User: The target is a DUF2283 domain-containing protein from the Asgard group, or possibly one domain of it: MAELGRNVLYKIENDRLFLEIDLKAEKTPSKSGKSLIIASTHGNKRIFQDQEIFLGLNLYERVQQKKEE

The starting design is a 93-residue minibinder: NNKKKVLLRIVRRPGSIAAYLEDENGNPLFVEEVRRGPGGITVAQLDEIIRILRERLNLTEDDADAIENAIMQLDELEDEEEEQQFYYYAYAQ

Predicted structure:
């Protein structure tokens, strides 16, 4: 598998996209400090050499627990 | 009746980040643009754009967190990169 940003591995097999993200990877505080970033593509990333198909994702953990609704 | 669904686009341009609201027919409703300084947008700028969006949209705390993180992700791009954007559906208020 190849990297598609920080802590995001991908591969394409038979027209299917597979992603692998390590949930135990080092986390980084967001600029606002409200989130811990686990994985990020740092914007939209091309997944094919010859096609205009892009993936953008951000996986994060909230720093403070939301009150019960 | 039911609130109307709108499209929120968060767009990174060289030197700025802009938020656009469009109705279901694609008509522009609102735009807010923030100019980036040497270190990107500040936390104060980020808080202000989120505050403005919450005034116009019925956003949960989870929605606001997601939009904030998307803005910060776009803010990490270099100015030489192509213009990029993220999309969200939301309800106007």
């Amino acid at each position: 598998m190849a990297e598609l940003g920080r802590n995001v591995l991908y591969k394409i097999e038979n027209d299917r996209l597979f992603l692998e993200i390590d949930l135990k990877a080092e986390k980084t505080p967001s600029k606002s400090g409200k989130s811990l970033i686990i994985a990020s593509t740092h914007g939209n990333k091309r997944i094919f050499q010859d096609q205009e198909i892009f993936l953008g994702l951000n996986l994060y953990e909230r720093v403070q627990q939301k009150k019960e609704e | 009746n039911n609130k109307k669904k709108v499209l929120l686009r968060i767009v990174r341009r060289p030197g700025s980040i802009a938020a656009y609201l469009e109705d279901e027919n694609g008509n522009p409703l609102f735009v807010e643009e923030v100019r980036r300084g040497p270190g990107g947008i500040t936390v104060a700028q980020l808080d202000e754009i989120i505050r403005i969006l919450r005034e116009r949209l019925n956003l949960t705390e989870d929605d606001a967190d997601a939009i904030e993180n998307a803005i910060m992700q776009l803010d990490e791009l270099e100015d030489e990169e192509e213009e990029q954007q993220f999309y969200y559906y939301a309800y106007a208020q």

What is the site like?

Expert: It spans target strands carrying Ser35, Ile37, Ser40, Asn58, Tyr60 and Arg62, and loops that include Ser30 to Lys34 and Thr41 to Lys45. All structures and outcomes here come from computational assessment of the interface, not from experiment.

User: What does Gln73→Tyr do in the binder's second helix?

Expert: The starting design has no reliable pose, so Gln73 has no contacts to assign. With tyrosine, the modelled interface deteriorates. The placement stays uncertain, leaving no structural explanation.

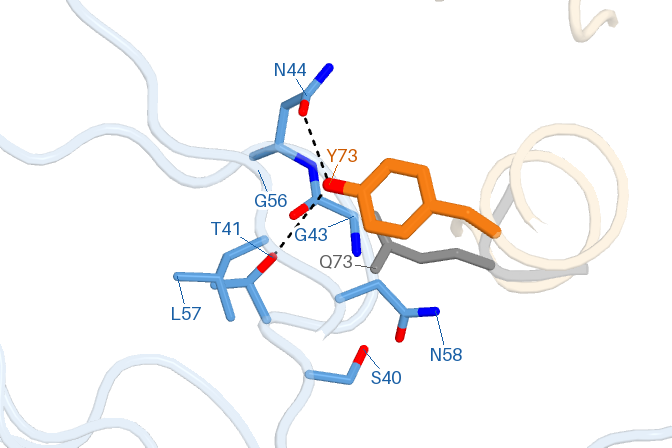
Gln73→Tyr near target Ser40, Thr41 and Asn58, with the old side chain gray, the new one orange and target residues blue. Each close-up shows one of several predicted models, with close polar atoms joined by dashes; the text goes by what most predictions agree on, which may be fewer bonds.

User: And Asn69→Gly, in the same helix?

Expert: Asn69 likewise has no known partners, and the modelled interface deteriorates. No dependable pose emerges. Glycine removes the side chain and tends to loosen helices, either of which might matter.

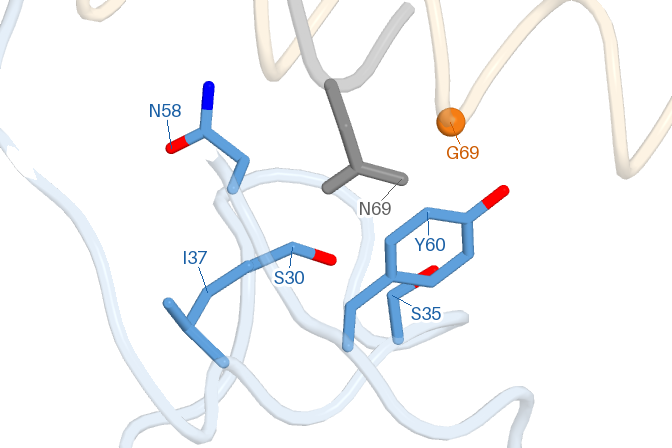
Asn69→Gly near target Ser35, Ile37 and Tyr60.

User: What about Gln84→Met with Phe86→Leu?

Expert: Both sit in the binder's fourth strand, with no established contacts. Together they make the modelled interface deteriorate. The binder remains unplaced, and neither edit can be blamed individually.

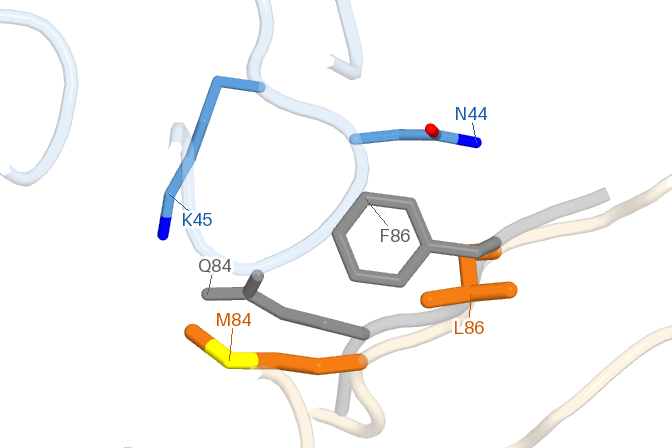
Gln84→Met and Phe86→Leu near target Asn44 and Lys45, with the old binder laid onto the new pose.

User: Suppose Gln73→Glu comes with Phe86→Arg.

Expert: Neither old residue has defined contacts. The modelled interface rates about the same, so the starting sequence remains the working design. A pose does appear: Glu73 hydrogen-bonds to target Ser40, Thr41, Asn58 and the backbone of His42 and Gly43, while Arg86 bonds to Asn44 and rests on Gly56. These polar contacts bring no net gain, perhaps because burying charges costs as much as they return.

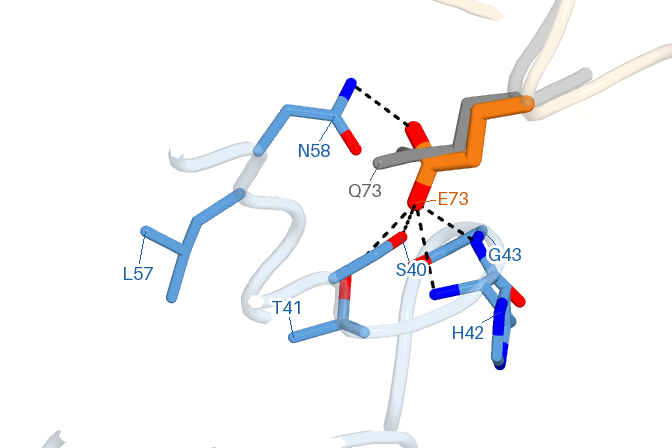
Gln73→Glu near target Ser40, Thr41, His42 and Asn58.

User: How does Glu68→Val fare?

Expert: This second-helix glutamate has no assignable partner in the starting design. The modelled interface deteriorates, again without a trustworthy pose. Losing the charge or putting a branched residue at this point in the helix could be responsible.

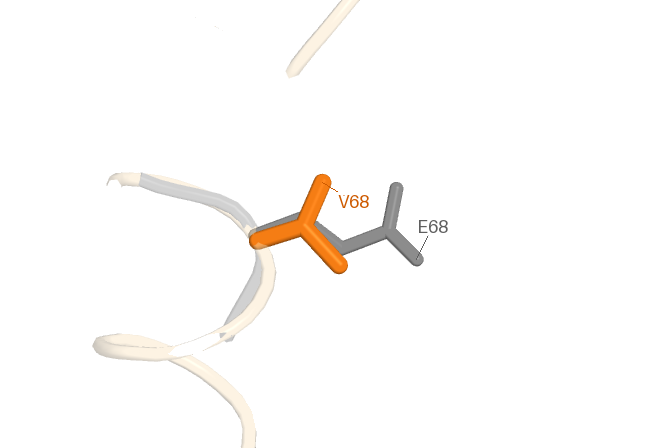
Glu68→Val, with the old binder laid onto the new pose and no target residue close enough to draw.

User: And Gln84→Glu alone?

Expert: Gln84's contacts are still unknown. The modelled interface is essentially unchanged, and the added charge does not settle the pose. The working design stays as it is.

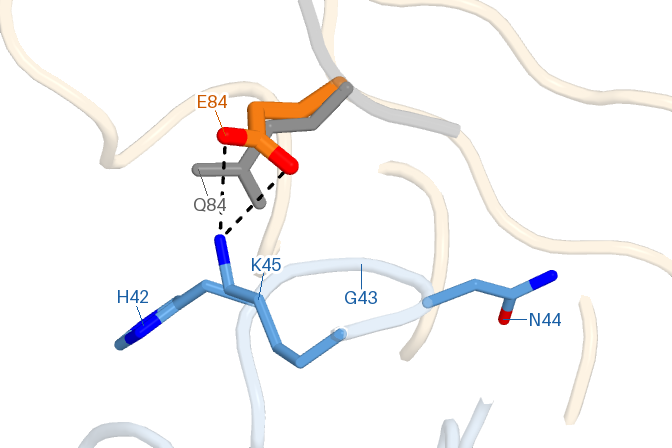
Gln84→Glu near target His42, Asn44 and Lys45.

User: What happens with Gln73→Val and Tyr87→Asn?

Expert: Neither the helix glutamine nor the fourth-strand tyrosine has known partners. The modelled interface improves, and this variant becomes the working design. The binder now has a defined pose, with Val73 against target Ile37, Ser40 and His42, and Asn87 just grazing Asn44. A compact nonpolar group plausibly suits the surface around Ile37, though this pair cannot separate the two contributions.

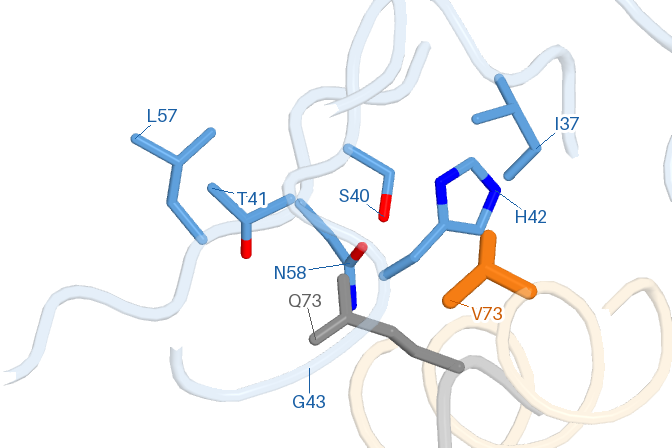
Gln73→Val near target Ile37, Ser40 and His42.

User: From there, what does Glu68→Lys do?

Expert: In the working design, Glu68 hydrogen-bonds to target Ser32 and forms a salt bridge with Lys34. The modelled interface deteriorates sharply, and the pose becomes unreliable. Reversing the charge probably replaces attraction to Lys34 with repulsion.

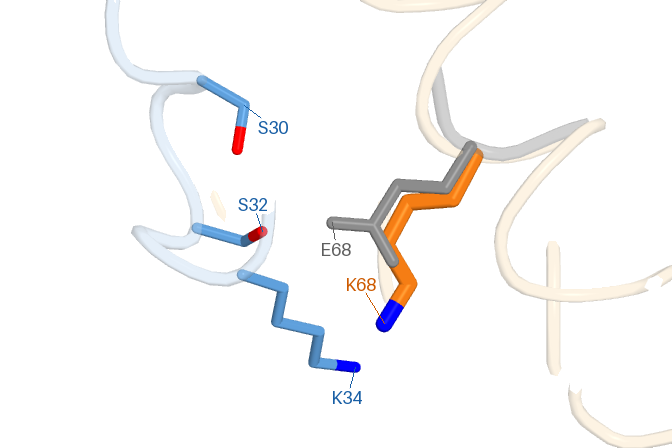
Glu68→Lys near target Ser32 and Lys34, with the variant laid onto the earlier design's pose.

User: And Tyr88→Ser, in the fourth strand?

Expert: Tyr88 only brushes target Asn58. With serine, the modelled interface deteriorates greatly and no convincing placement remains. So faint a contact does not explain the loss; the ring may support the binder's own structure.

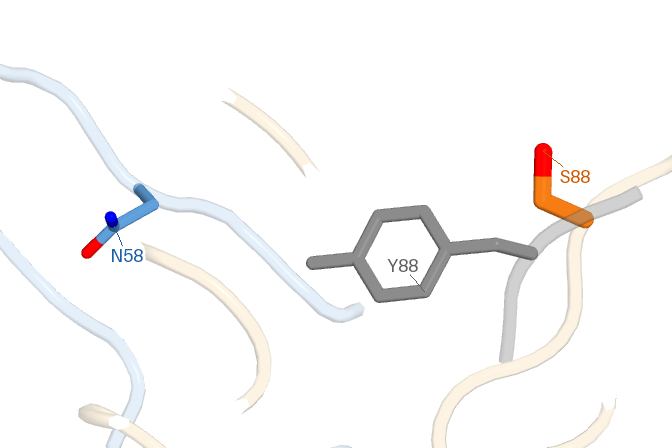
Tyr88→Ser near target Asn58.

User: How about Ile41→Met with Ala66→Val?

Expert: The binder's Ile41, in a loop, makes a backbone hydrogen bond to target Lys31, while Ala66 in the second helix lightly touches Tyr60. A large deterioration of the modelled interface follows, and the pose is lost. Methionine might shift the loop, or valine might crowd Tyr60, but the effects cannot be separated.

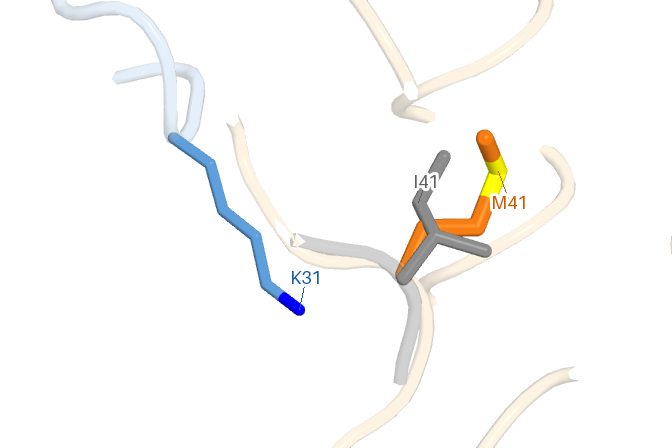
Ile41→Met near target Lys31, with the variant laid onto the earlier design's pose.

User: What does Phe86→Arg do by itself?

Expert: Phe86 lies against target His42, Gly43, Gly56, Leu57 and Asn58. The modelled interface deteriorates severely, leaving no credible pose. The glycines likely offer a shallow surface that a flat ring covers better than a flexible, charged chain. The earlier Arg86 variant has Glu73 alongside it and faces only the unplaced starting design as its comparison.

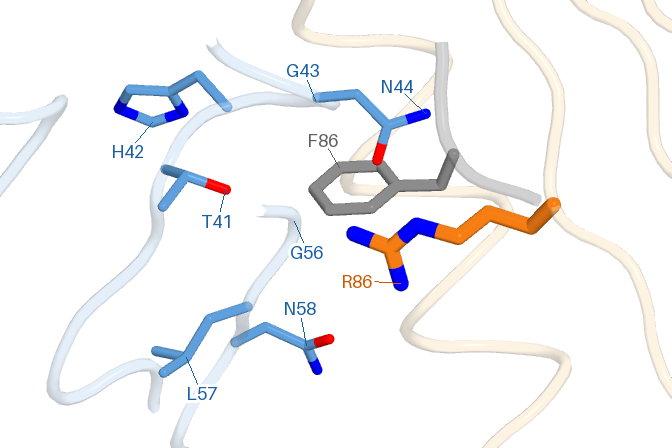
Phe86→Arg near target His42, Gly43, Gly56, Leu57 and Asn58.

User: What comes of Asp65→Asn with Glu78→Pro?

Expert: Asp65, in the second helix, forms a salt bridge with target Arg62; Glu78, in the following loop, has no lasting target contact. The modelled interface improves, and both edits enter the working design. Asn65 lies against Arg62 without the charge pairing, and Pro78 stays clear of the target. Contacts do not explain the gain, though proline might stiffen the loop.

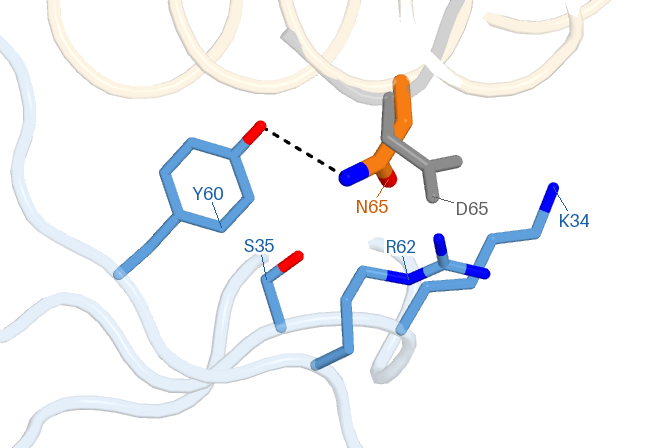
Asp65→Asn near target Tyr60 and Arg62.

User: And Glu68→Trp?

Expert: Glu68 still engages target Ser32 and Lys34. With tryptophan, the modelled interface deteriorates drastically and the placement turns uncertain. Valine, lysine and tryptophan all do worse here, which suggests that the shared loss of the acidic group matters.

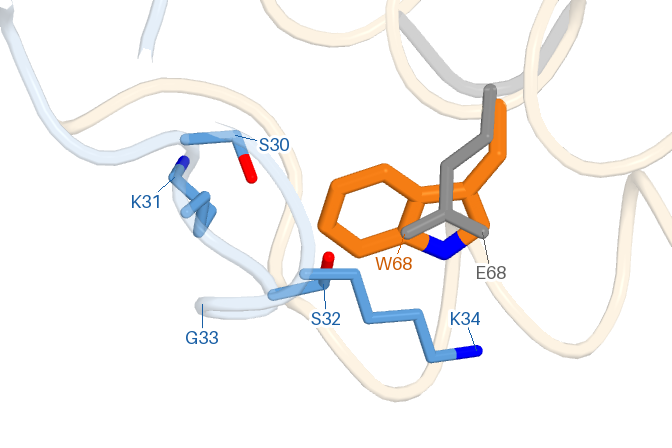
Glu68→Trp near target Ser32 and Lys34, with the variant laid onto the earlier design's pose.

User: What about Met72→Ser, in the second helix?

Expert: Met72 rests against target Ser30 and Lys31. This edit improves the modelled interface and joins the working design. Ser72 keeps both contacts and adds a hydrogen bond to the backbone of Lys31. Elsewhere, the binder's Leu46 meets Lys31 and Val73 touches His42, although its Asp62 loses a salt bridge to target Arg62. A small polar side chain probably lets the target loop nestle closer.

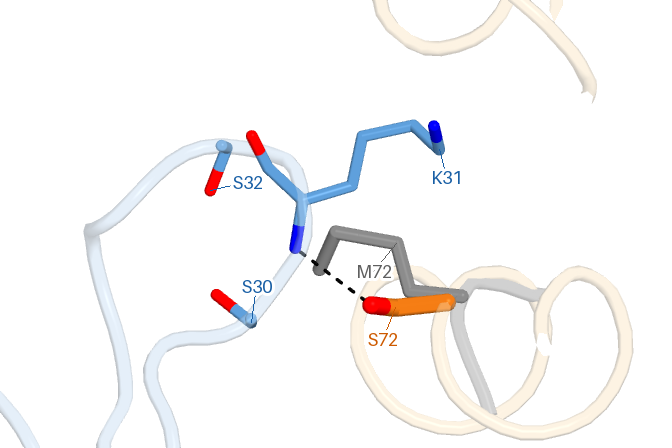
Met72→Ser near target Ser30, Lys31 and Ser32.

User: What does Asn65→Asp do now?

Expert: Asn65 touches and hydrogen-bonds to target Arg62. The modelled interface improves, so aspartate returns to the working design. Both Asp65 and the binder's Asp62 now form salt bridges with that arginine, while Val73 loses its His42 contact. Charge pairing appears preferable here, hinting that Pro78 accounts for the earlier joint gain, although Ser72 has since changed the background.

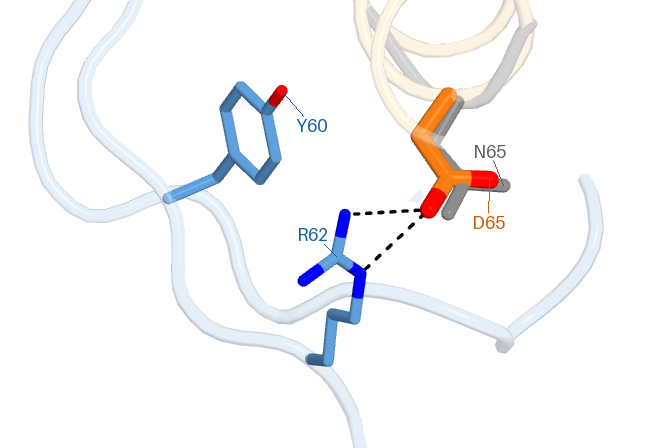
Asn65→Asp near target Tyr60 and Arg62.

User: And Leu77→Phe with Tyr88→Phe?

Expert: Leu77, in a loop, sits against target His42, and Tyr88 skims Asn58. Here the modelled interface deteriorates. Phe77 still meets His42, while Phe88 makes no persistent target contact. The larger ring at 77 adds no partner and the hydroxyl at 88 is gone; either could account for the loss.

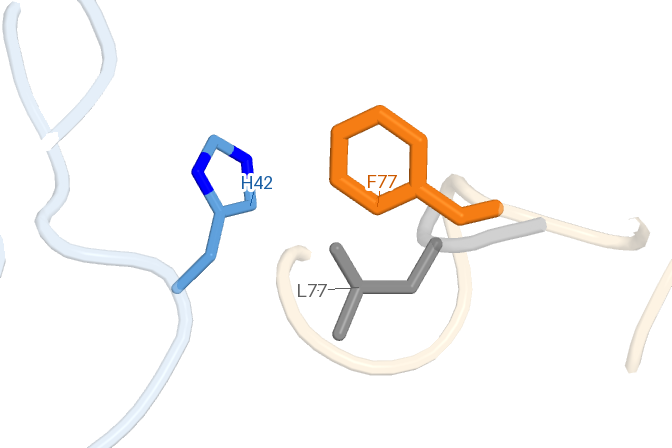
Leu77→Phe near target His42.

User: How does Asn69→Gln turn out?

Expert: Asn69 hydrogen-bonds to target Ser35 and lies against Ile37 and Tyr60. The modelled interface deteriorates markedly. Gln69 keeps all of these and also presses on Ser35, so lost contacts are not the explanation. With glycine also doing worse, asparagine's length may simply fit this space best.

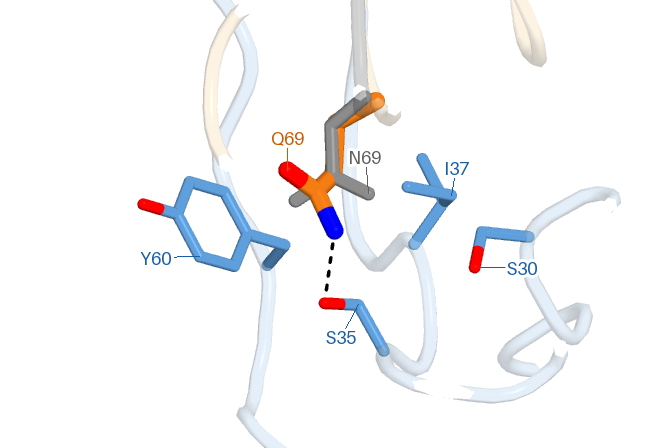
Asn69→Gln near target Ser35, Ile37 and Tyr60.

User: What about Val73→Gln?

Expert: Val73 sits against target Ile37 and Ser40. Restoring glutamine causes a steep deterioration in the modelled interface. Gln73 touches both and reaches His42, but forms no hydrogen bond, so its amide may be buried without compensation. This isolates position 73 and supports a real role for valine in the earlier gain.

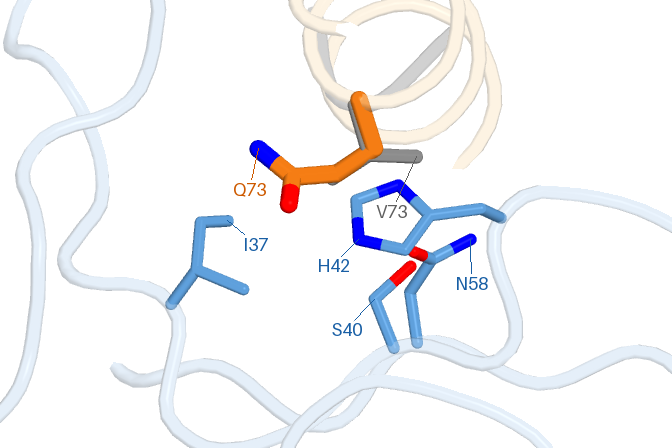
Val73→Gln near target Ile37, Ser40 and His42.

User: And Asp62→Gln with Phe86→Glu?

Expert: The binder's Asp62, in the second helix, pairs with target Arg62, and Phe86 covers the patch around Gly43 and Gly56. The modelled interface deteriorates. Gln62 merely grazes Tyr60, while Glu86 touches Gly43 and hydrogen-bonds to its backbone and to Asn58. Those bonds apparently cannot replace both a salt bridge and the ring's broad coverage, though each edit's share is unknown.

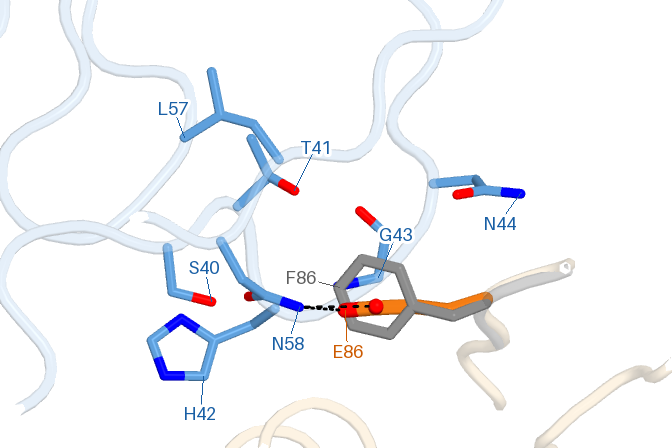
Phe86→Glu near target His42, Gly43 and Asn58.

User: Which design is best overall?

Expert: The working design carrying Met72→Ser, Gln73→Val, Glu78→Pro and Tyr87→Asn, with Asp65 back as it began. Its modelled interface is far better than the starting one and is confidently predicted. Its sequence is: NNKKKVLLRIVRRPGSIAAYLEDENGNPLFVEEVRRGPGGITVAQLDEIIRILRERLNLTEDDADAIENAISVLDELPDEEEEQQFNYYAYAQ

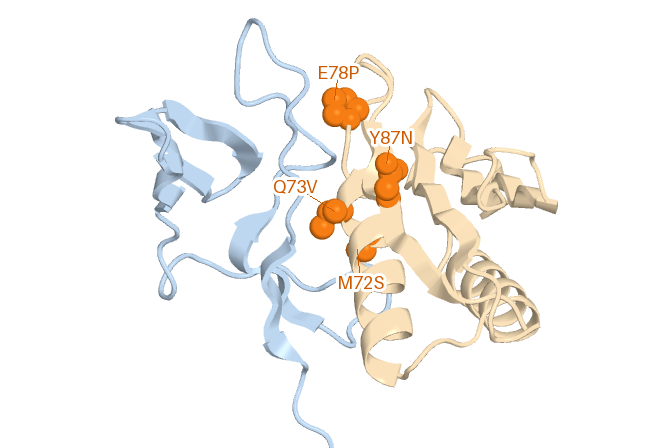
The whole final complex, with the target pale blue, the binder pale orange and side chains that differ from the start as orange spheres.

User: What does this target want from a binder?

Expert: The predictions favor a helix with acidic side chains facing the target's basic ones: binder Asp62 and Asp65 at Arg62, Glu68 at Lys34, and Asp75 at Lys31. Between them they favor compact residues, with Asn69 bonding to target Ser35, Ser72 bonding to the backbone of Lys31, and nonpolar Val73 against Ile37. In the fourth strand, they favor the aromatic Phe86 over the target's Gly43 and Gly56, and keeping Tyr88 despite its slight contact.

Other modelled contacts are not tested individually. Binder Gly39, Ile41, Val43 and Leu46 surround target Lys31, Glu76 and Leu77 meet His42, Gln84 bonds to Lys45, and Gln85 pairs backbone to backbone with Asn44.

The predictions argue against removing the acid at binder position 68, lengthening the side chains at 69, 72 or 73, swapping the ring at 86 for a charge, or shrinking Tyr88 to serine. They favor close fit and matched charge over simply adding contacts.